# A nanobody against an archaeal methyltransferase, one mutation at a time

Let's begin with the surface our binder covers. It belongs to a class I SAM-dependent methyltransferase from Archaea, and it is mostly helical, with a loop along one edge. Acidic side chains lie beside leucines and phenylalanines, so a binder meets both charged and hydrophobic chemistry.

Here is the target: MDYDIIFNSYNSLHEEEQLKKLDLISAFLKVNKSDKLLDIGSGTGISTDFFDCFSVGIDPSFNMLRLSKGYRINAFAESLPFKDNSFDIILALTSIHNFNNVDLAIEEIKRISKTNSKIVITLLKKSPKFSSIKKKLLSNFKFKTLEEERDVIFYKI

And here is the starting nanobody, 122 residues long: QVQLQESGGGLVQAGGSLRLSCAASGRTGLLPNYGWFRQAPGKEREFVAAVWWYSGNTYNADSVKGRFTISRDNAKNTVSLQMNSLKPEDTAVYYCAAGRRNKLTEDGYDYWGQGTQVTVSS

Here is the predicted structure of the unmutated complex.
């Protein structure tokens, strides 16, 4: 079995799915060049690099980060290596169901977010953790939602 | 590999209309941003309009607002530019472009068509 071929095929399908979500998100998420964006679970960097502003990607996977460019940090969402009130925009696309501790990750997101920050988190509908994570998201943020093919998009703008 | 082919250019009287079309072929699923640019003789290429393929959201340059409408047709895999109330200053080569990023400058687009000439006579 050729692991490089399988890995590349998986990445291409995942990238198309991410770009579709990002296209939909761009209809309501307006970004200024002066904004600072954090992408949690950045993977190969498609979502990190999509918007025209300064951006930082966080992912616990060295293999995913090696495929991306720009500012990338190997870290877990539960312990973000940033000061309080650092980011104008927080993205987490199809990543929150993989976090080890969603409650801690939410507290970190709150800590590093500026006042009036924009937050967009998408949650895979078929995740076994969907209902529990949805409850945690809605109890911690006043999110609006938009359903798309694979995910529910939670957003506060 | 993505290829873009423009059509619909030509000569038109001031006040008239034209509809440009851009046919996209190849691996287009990685390209949500489709735009039209134009370049008049002796001038730099400038942004005209863009459409986001999945959301359908559009943007127009100020110089063409109210006169030009960009649209896409998912079934035909095409992007169109309806140009109404044409003026001599709209005379240019019009280019279709496609890209991966939410960026409306030239460097936000990865693929470009060959261009189609639009000439507006007074």
């Amino acid at each position: 079995m050729d692991y490089d071929i399988i890995f590349n095929s998986y990445n291409s399908l995942h990238e198309e799915e991410q770009l579709k979500k990002l296209d939909l998100i761009s209809a309501f998420l307006k970004v200024n060049k002066s904004d600072k964006l954090l992408d949690i679970g950045s993977g190969t960097g498609i979502s990190t690099d999509f918007f025209d502003c300064f951006s930082v990607g966080i992912d616990p996977s060295f293999n995913m980060l090696r495929l991306s460019k720009g500012y990338r940090i190997n870290a877990f969402a539960e312990s973000l290596p940033f000061k309080d009130n650092s980011f104008d925009i927080i993205l987490a696309l199809t990543s929150i169901h993989n976090f080890n501790n969603v409650d801690l990750a939410i507290e970190e997101i709150k800590r590093i977010s500026k006042t009036n920050s924009k937050i967009v988190i998408t949650l895979l509908k078929k995740s076994p953790k969907f209902s529990s994570i949805k409850k945690k998201l809605l109890s911690n943020f006043k999110f609006k939602t938009l359903e798309e093919e694979r995910d529910v998009i939670f957003y506060k703008i | 590999q993505v290829q873009l082919q423009e059509s619909g250019g030509g000569l038109v009287q001031a006040g008239g209309s034209l509809r440009l079309s851009c046919a996209a072929s190849g691996r287009t699923g990685l390209l949500p941003n489709y735009g039209w640019f134009r370049q008049a003789p002796g001038k730099e290429r400038e942004f005209v309009a863009a459409v986001w393929w999945y959301s359908g959201n559009t943007y127009n340059a100020d110089s063409v607002k109210g006169r030009f409408t960009i649209s896409r047709d998912n079934a035909k895999n095409t992007v169109s530019l309806q140009m109404n109330s044409l003026k001599p200053e709209d005379t240019a080569v019009y280019y279709c472009a496609a890209g991966r990023r939410n960026k409306l400058t030239e460097d936000g687009y990865d693929y470009w068509g060959q261009g189609t000439q639009v000439t507006v006579s007074s």

Residues are numbered sequentially along each chain, without an antibody numbering scheme. No experiment stands behind anything that follows: the structures and the binding outcomes are all predictions.

At the start, the binder's CDR1 loop lies against target E15, E16, L19 and D23. CDR2 gathers around target D23, while CDR3 reaches target E15 and the stretch from D49 to D52. Each step makes a mutation in the best design so far, which we'll call the parent.

## Step 1: R101S

With R101S in place, the binder is predicted to underperform the parent. In CDR3, R101 hydrogen-bonds to the backbone of target D49. Serine rests against target F50 instead, and the salt bridge from binder K103 to target D52 also disappears. Serine can donate a hydrogen bond, but it probably lacks the reach for this one. We keep arginine.

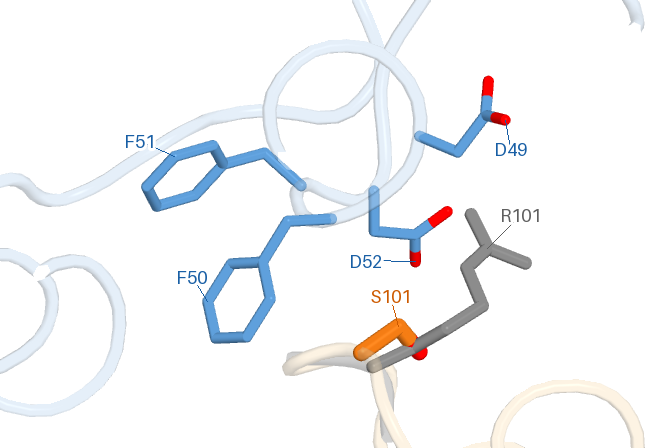
R101S beside target D49, F50, F51 and D52, with the old side chain in gray, the new one in orange and target residues in blue. The close-ups each come from a single predicted structure, whose polar contacts are dashed; a bond that most other predictions lack is treated as absent in the text.

## Step 2: Y54G

Under Y54G, the interface is expected to become much weaker. Y54, in CDR2, lies against target K20 and D23, and its backbone hydrogen-bonds to D23. With glycine, the binder has no reliable placement on the target. Removing the ring plausibly costs contact surface and loosens the loop, and we leave this mutation behind.

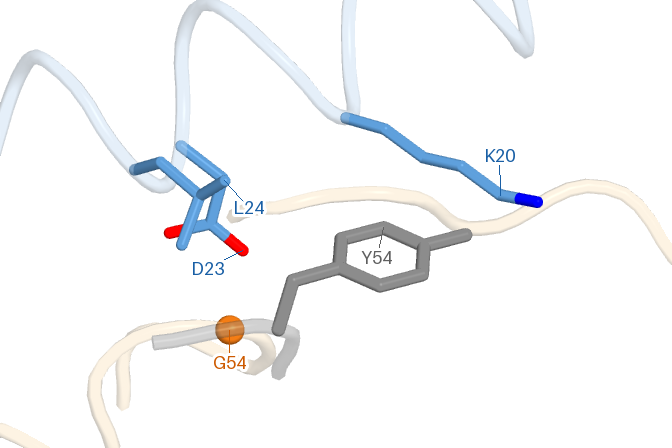
Y54G with target K20, D23 and L24.

## Step 3: Y54E

Y54E is predicted to be strongly unfavorable for binding. You might imagine glutamate pairing with target K20, but it also brings a negative charge toward target D23. The complex is again too uncertain to read contacts from. Both replacements remove the aromatic ring, which suggests a shared cause, and tyrosine stays.

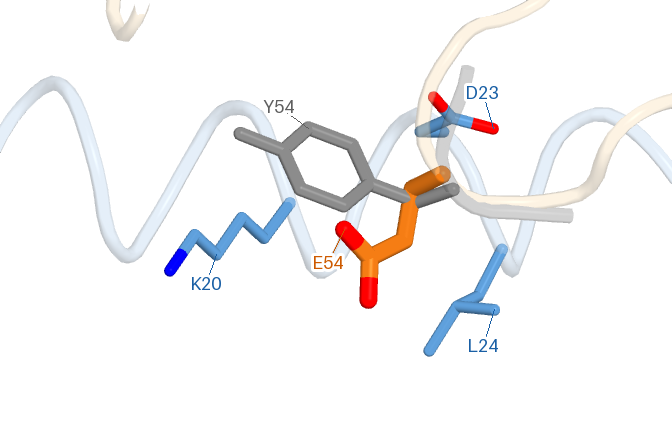
Y54E alongside target K20, D23 and L24.

## Step 4: N102I

So here's the deal with N102I: it is predicted to bind worse. N102, in CDR3, makes a backbone-to-backbone hydrogen bond with target F50 and touches both F50 and F51. Isoleucine preserves all of that. Elsewhere, binder L30 gains contact with target S12, but binder W53 loses its backbone hydrogen bond to target D23. That distant loss may be the cost, and the parent stands.

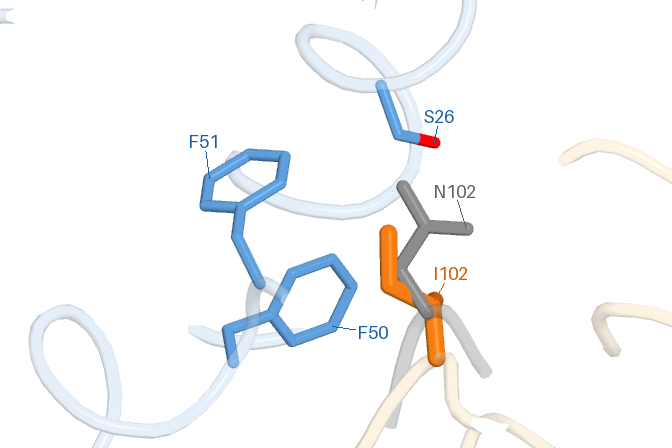
N102I with target S26, F50 and F51.

## Step 5: N102G

In the modelled complex, the N102G variant binds less favorably than the parent. Glycine keeps the backbone hydrogen bond to target F50, but it has no side chain to lay against F50 and F51. The backbone bond apparently supplies only part of what asparagine offers, so we retain N102.

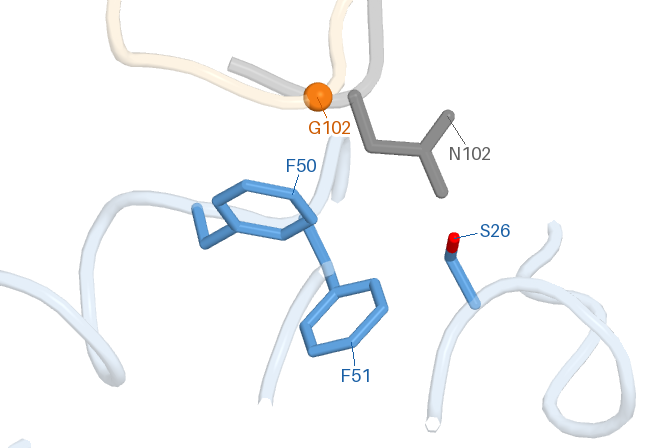
N102G near target S26, F50 and F51.

## Step 6: S55G

Under S55G, interaction with the target is expected to be strongly disfavored. S55, in CDR2, hydrogen-bonds to target D23 through both backbone and side chain, and it touches target L24. The glycine variant cannot be positioned with confidence. A hydroxyl is a good partner for a carboxylate, and losing it may unsettle the loop. Serine stays.

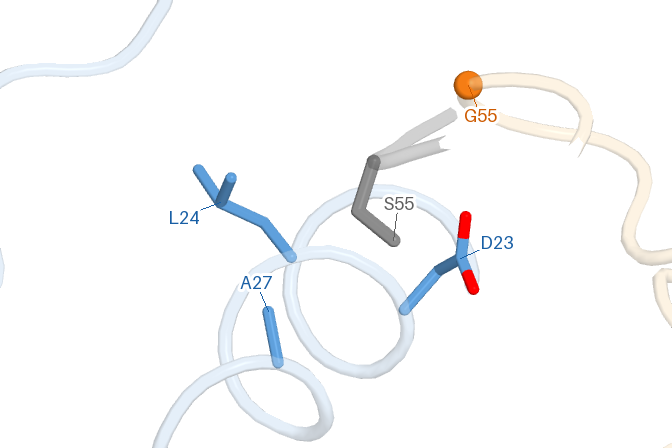
S55G with target D23, L24 and A27.

## Step 7: S55D

With S55D in place, the modelled binder falls far short of the parent, and no dependable binding arrangement emerges. Aspartate replaces a hydrogen-bond donor with a negative charge right beside target D23. Repulsion between the carboxylates is a reasonable inference, and we discard the mutation.

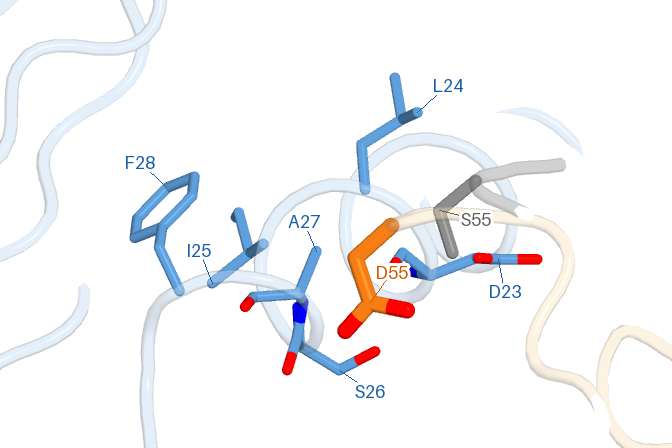
S55D laid onto the parent's pose, with target D23, L24, I25, S26, A27 and F28.

## Step 8: P32Y

Under P32Y, the predicted interface becomes weaker. P32, in CDR1, touches target D23. Tyrosine keeps that contact and adds target F50, while binder Y54 picks up target L19. However, binder W53 loses its backbone hydrogen bond to target D23, and binder N102 loses contact with target F51. The large ring may earn its contacts by displacing the other loops. The parent is unchanged.

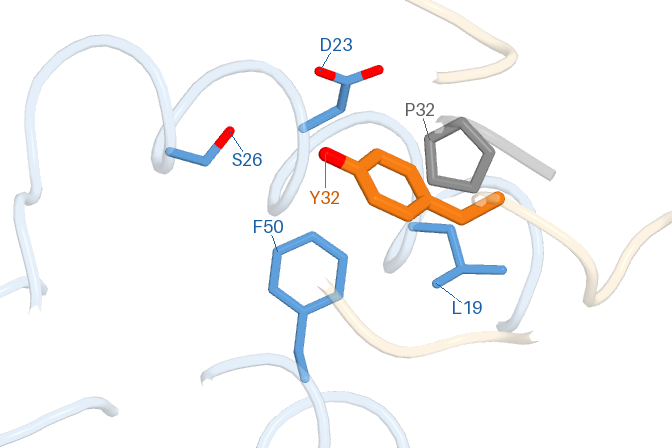
P32Y among target L19, D23, S26 and F50.

## Step 9: N102K

N102K is computed to be unfavorable for binding. Lysine retains asparagine's interactions with target F50 and F51 and also reaches target S26. Yet, as with isoleucine, the backbone hydrogen bond from binder W53 to target D23 goes missing. Perhaps the longer side chain shifts how the binder sits. We stay with asparagine.

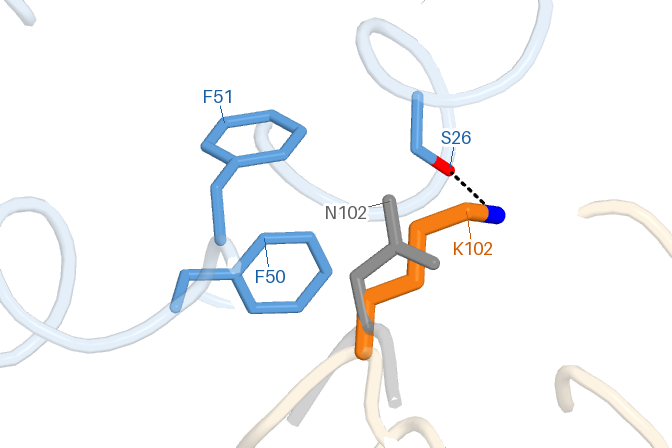
N102K beside target S26, F50 and F51.

## Step 10: R100W

So here's the deal with R100W: it is predicted to bind better. R100, in CDR3, forms a salt bridge with target E15. Tryptophan gives that up and settles against target L19, I46, D49 and F50, while binder S55 adds close contact with target D23.

The new patch is largely hydrophobic, and covering it with a broad indole ring is probably worth more than a salt bridge that competes with water. The R100W variant becomes our parent.

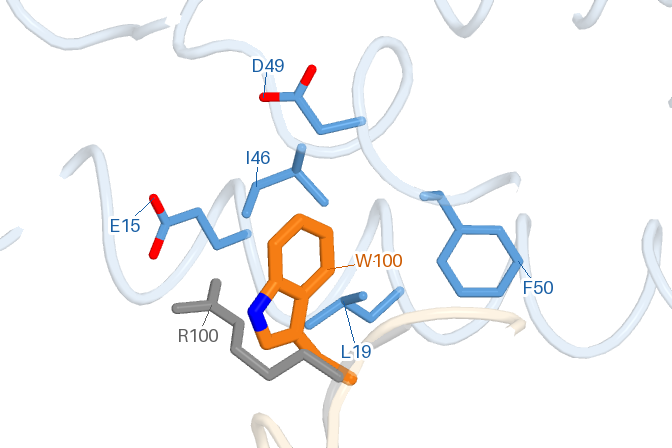
R100W with target E15, L19, I46, D49 and F50.

## Step 11: S55R

In the computed complex, the S55R variant binds far less favorably than the parent. Serine's hydrogen bonds to target D23 and its fit against D23 and L24 give way to an uncertain placement of the binder. Arginine's charge ought to suit an aspartate, so size and geometry are the likelier problems. Together with glycine and aspartate, this suggests a need for a small hydroxyl side chain, which we keep.

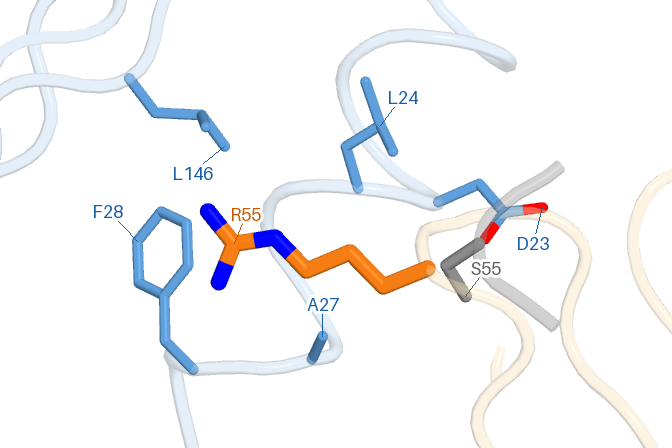
S55R laid onto the parent's pose, with target D23, L24, A27, F28 and L146.

## Step 12: R101Y

Under R101Y, interaction with the target is predicted to be heavily disfavored. The parent's arginine hydrogen-bonds to the backbone of target D49, whereas the tyrosine variant gives no trustworthy complex to inspect. Neither a short serine nor a rigid ring substitutes, so a long, flexible, positively charged donor may be what fits. R101 remains.

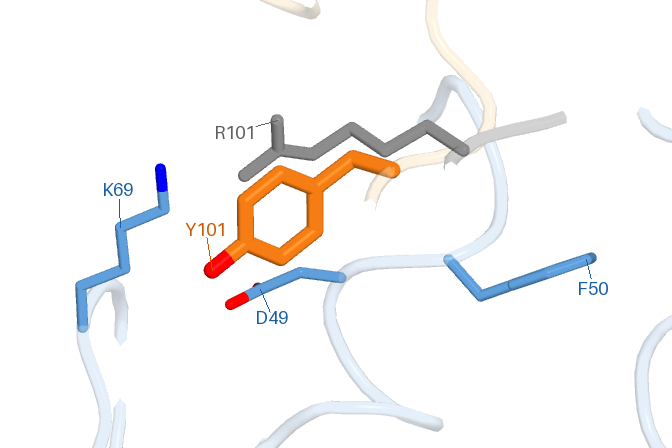
R101Y near target D49, F50 and K69.

## Step 13: N102L

With N102L in place, the binder is predicted to underperform the parent by a wide margin. Leucine is close to asparagine in size, and you might expect it to suit target F50 and F51. But the variant finds no convincing position, so we cannot tell what becomes of those contacts. Asparagine's polar amide may help shape CDR3, and we keep it.

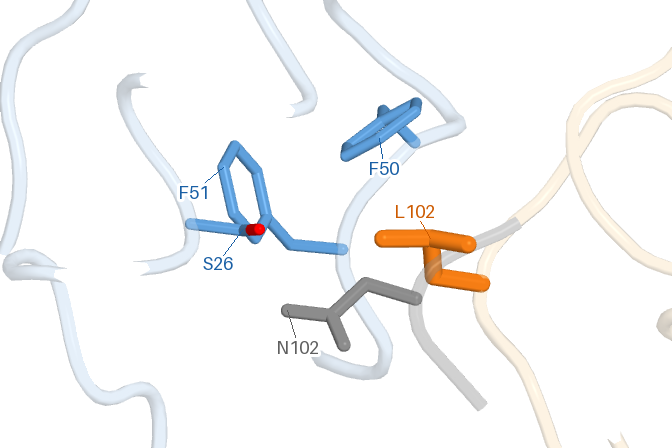
N102L with target S26, F50 and F51.

## Step 14: P32V

Under P32V, the interface is expected to become stronger. In the current parent, P32 touches target L19 and D23, and valine touches the same residues, so the contacts don't explain the gain. Valine may relieve proline's backbone constraint while avoiding tyrosine's bulk. We carry it forward, making the parent P32V/R100W.

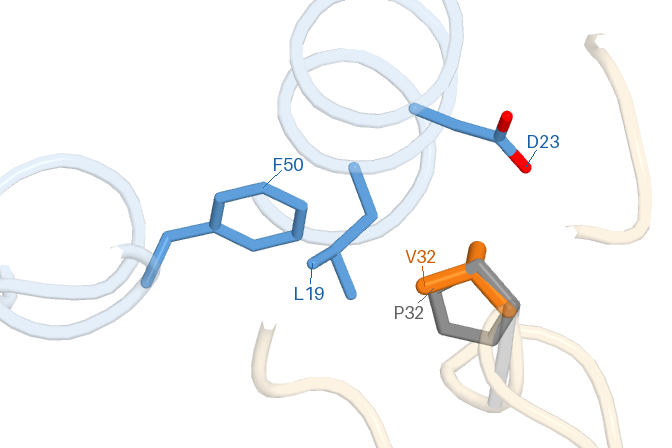
P32V beside target L19, D23 and F50.

## Step 15: N102M

N102M is predicted to be highly unfavorable for binding. Methionine keeps the backbone hydrogen bond to target F50, still lies against F50 and F51, and adds target S26. Nothing in those contacts accounts for so large a drop, which reminds us that touching more of the target need not help. Asparagine stays.

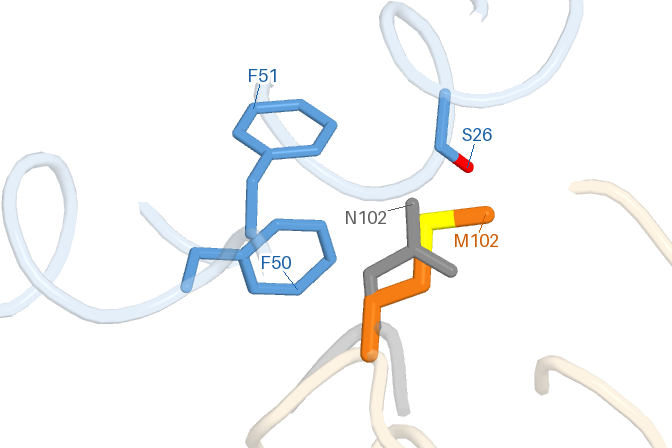
N102M alongside target S26, F50 and F51.

## Step 16: L30R

So here's the deal with L30R: predicted binding is about the same. L30, in CDR1, rests against target E15, E16 and L19. Arginine keeps the L19 contact and forms a salt bridge with E15, but no longer touches E16. The new charge pair seems roughly to offset the lost packing, and the parent keeps leucine.

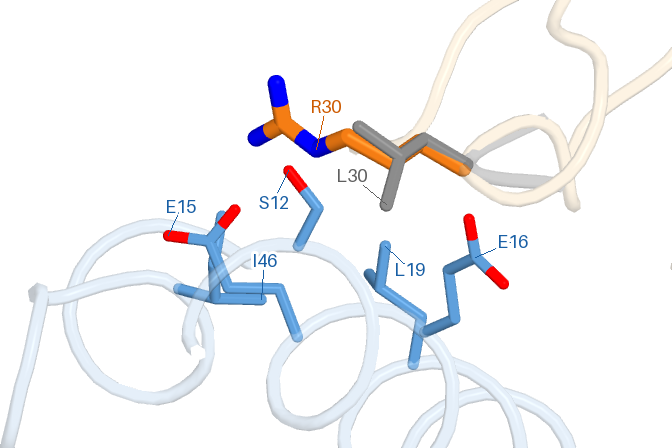
L30R with target S12, E15, E16, L19 and I46.

## Step 17: Y59L

In the modelled complex, the Y59L variant binds about as favorably as the parent. Y59, in CDR2, only grazes target K30, and leucine makes no consistent contact with the target. Binder W52 also loses contact with target F50, at no evident cost. Position 59 looks peripheral, and we leave it as tyrosine.

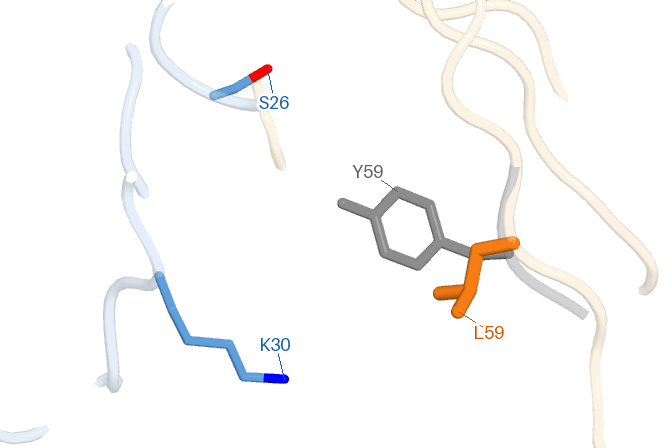
Y59L near target S26 and K30.

## Step 18: W52M

Under W52M, interaction with the target is predicted to be favored. The binder's W52, in CDR2, sits against target D23 and F50, and methionine does likewise. The differences lie elsewhere: binder V32 now reaches target F50, binder N102 loses contact with target F51, and binder K103 loses its salt bridge to target D52.

A slimmer, more flexible side chain may let the loops close around target F50, although this mixture of gains and losses doesn't settle the reason. We carry W52M forward.

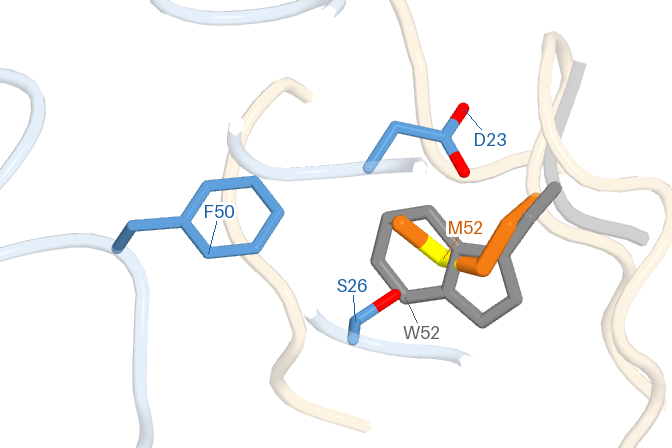
W52M with target D23, S26 and F50.

## What this target wants from a binder

The best design overall is P32V/W52M/R100W. It is predicted to bind far better than the starting nanobody, and its interface is modelled with confidence.

Here is its sequence: QVQLQESGGGLVQAGGSLRLSCAASGRTGLLVNYGWFRQAPGKEREFVAAVMWYSGNTYNADSVKGRFTISRDNAKNTVSLQMNSLKPEDTAVYYCAAGWRNKLTEDGYDYWGQGTQVTVSS

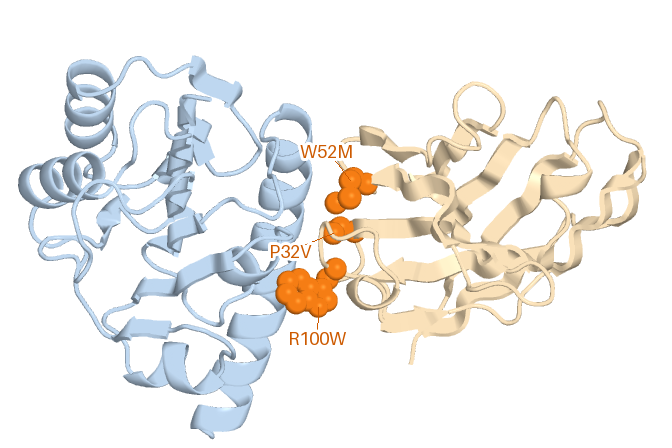
The whole final complex, with the target in pale blue, the binder in pale orange and the side chains of P32V/W52M/R100W as orange spheres.

First, the predictions favor a CDR2 that holds target D23 through the backbone of binder W53, Y54 and S55. They prefer an aromatic ring at binder position 54 and serine's small hydroxyl at 55. Glycine and every charged replacement tried at those two positions sharply reduce predicted binding.

Second, they favor hydrophobic cover for target L19, I46 and F50. On the binder, that means a broad tryptophan at 100, a compact valine at 32 and a flexible methionine at 52. Size has to match the site, since tyrosine at 32 is a setback.

Third, they favor keeping binder R101 and N102, which hydrogen-bond to the target backbone at D49 and F50. Asparagine outperforms glycine, lysine and each hydrophobic replacement tried, even where the backbone bond survives. Binder positions 30 and 59 look more forgiving, though we have seen only one substitution at each.

Finally, avoid choosing a side chain simply because it adds a contact or offers an opposite charge. On this surface, the predictions favor preserving the hydrogen bonds to target D23, D49 and F50 and fitting hydrophobic side chains beside them, even at the price of a salt bridge.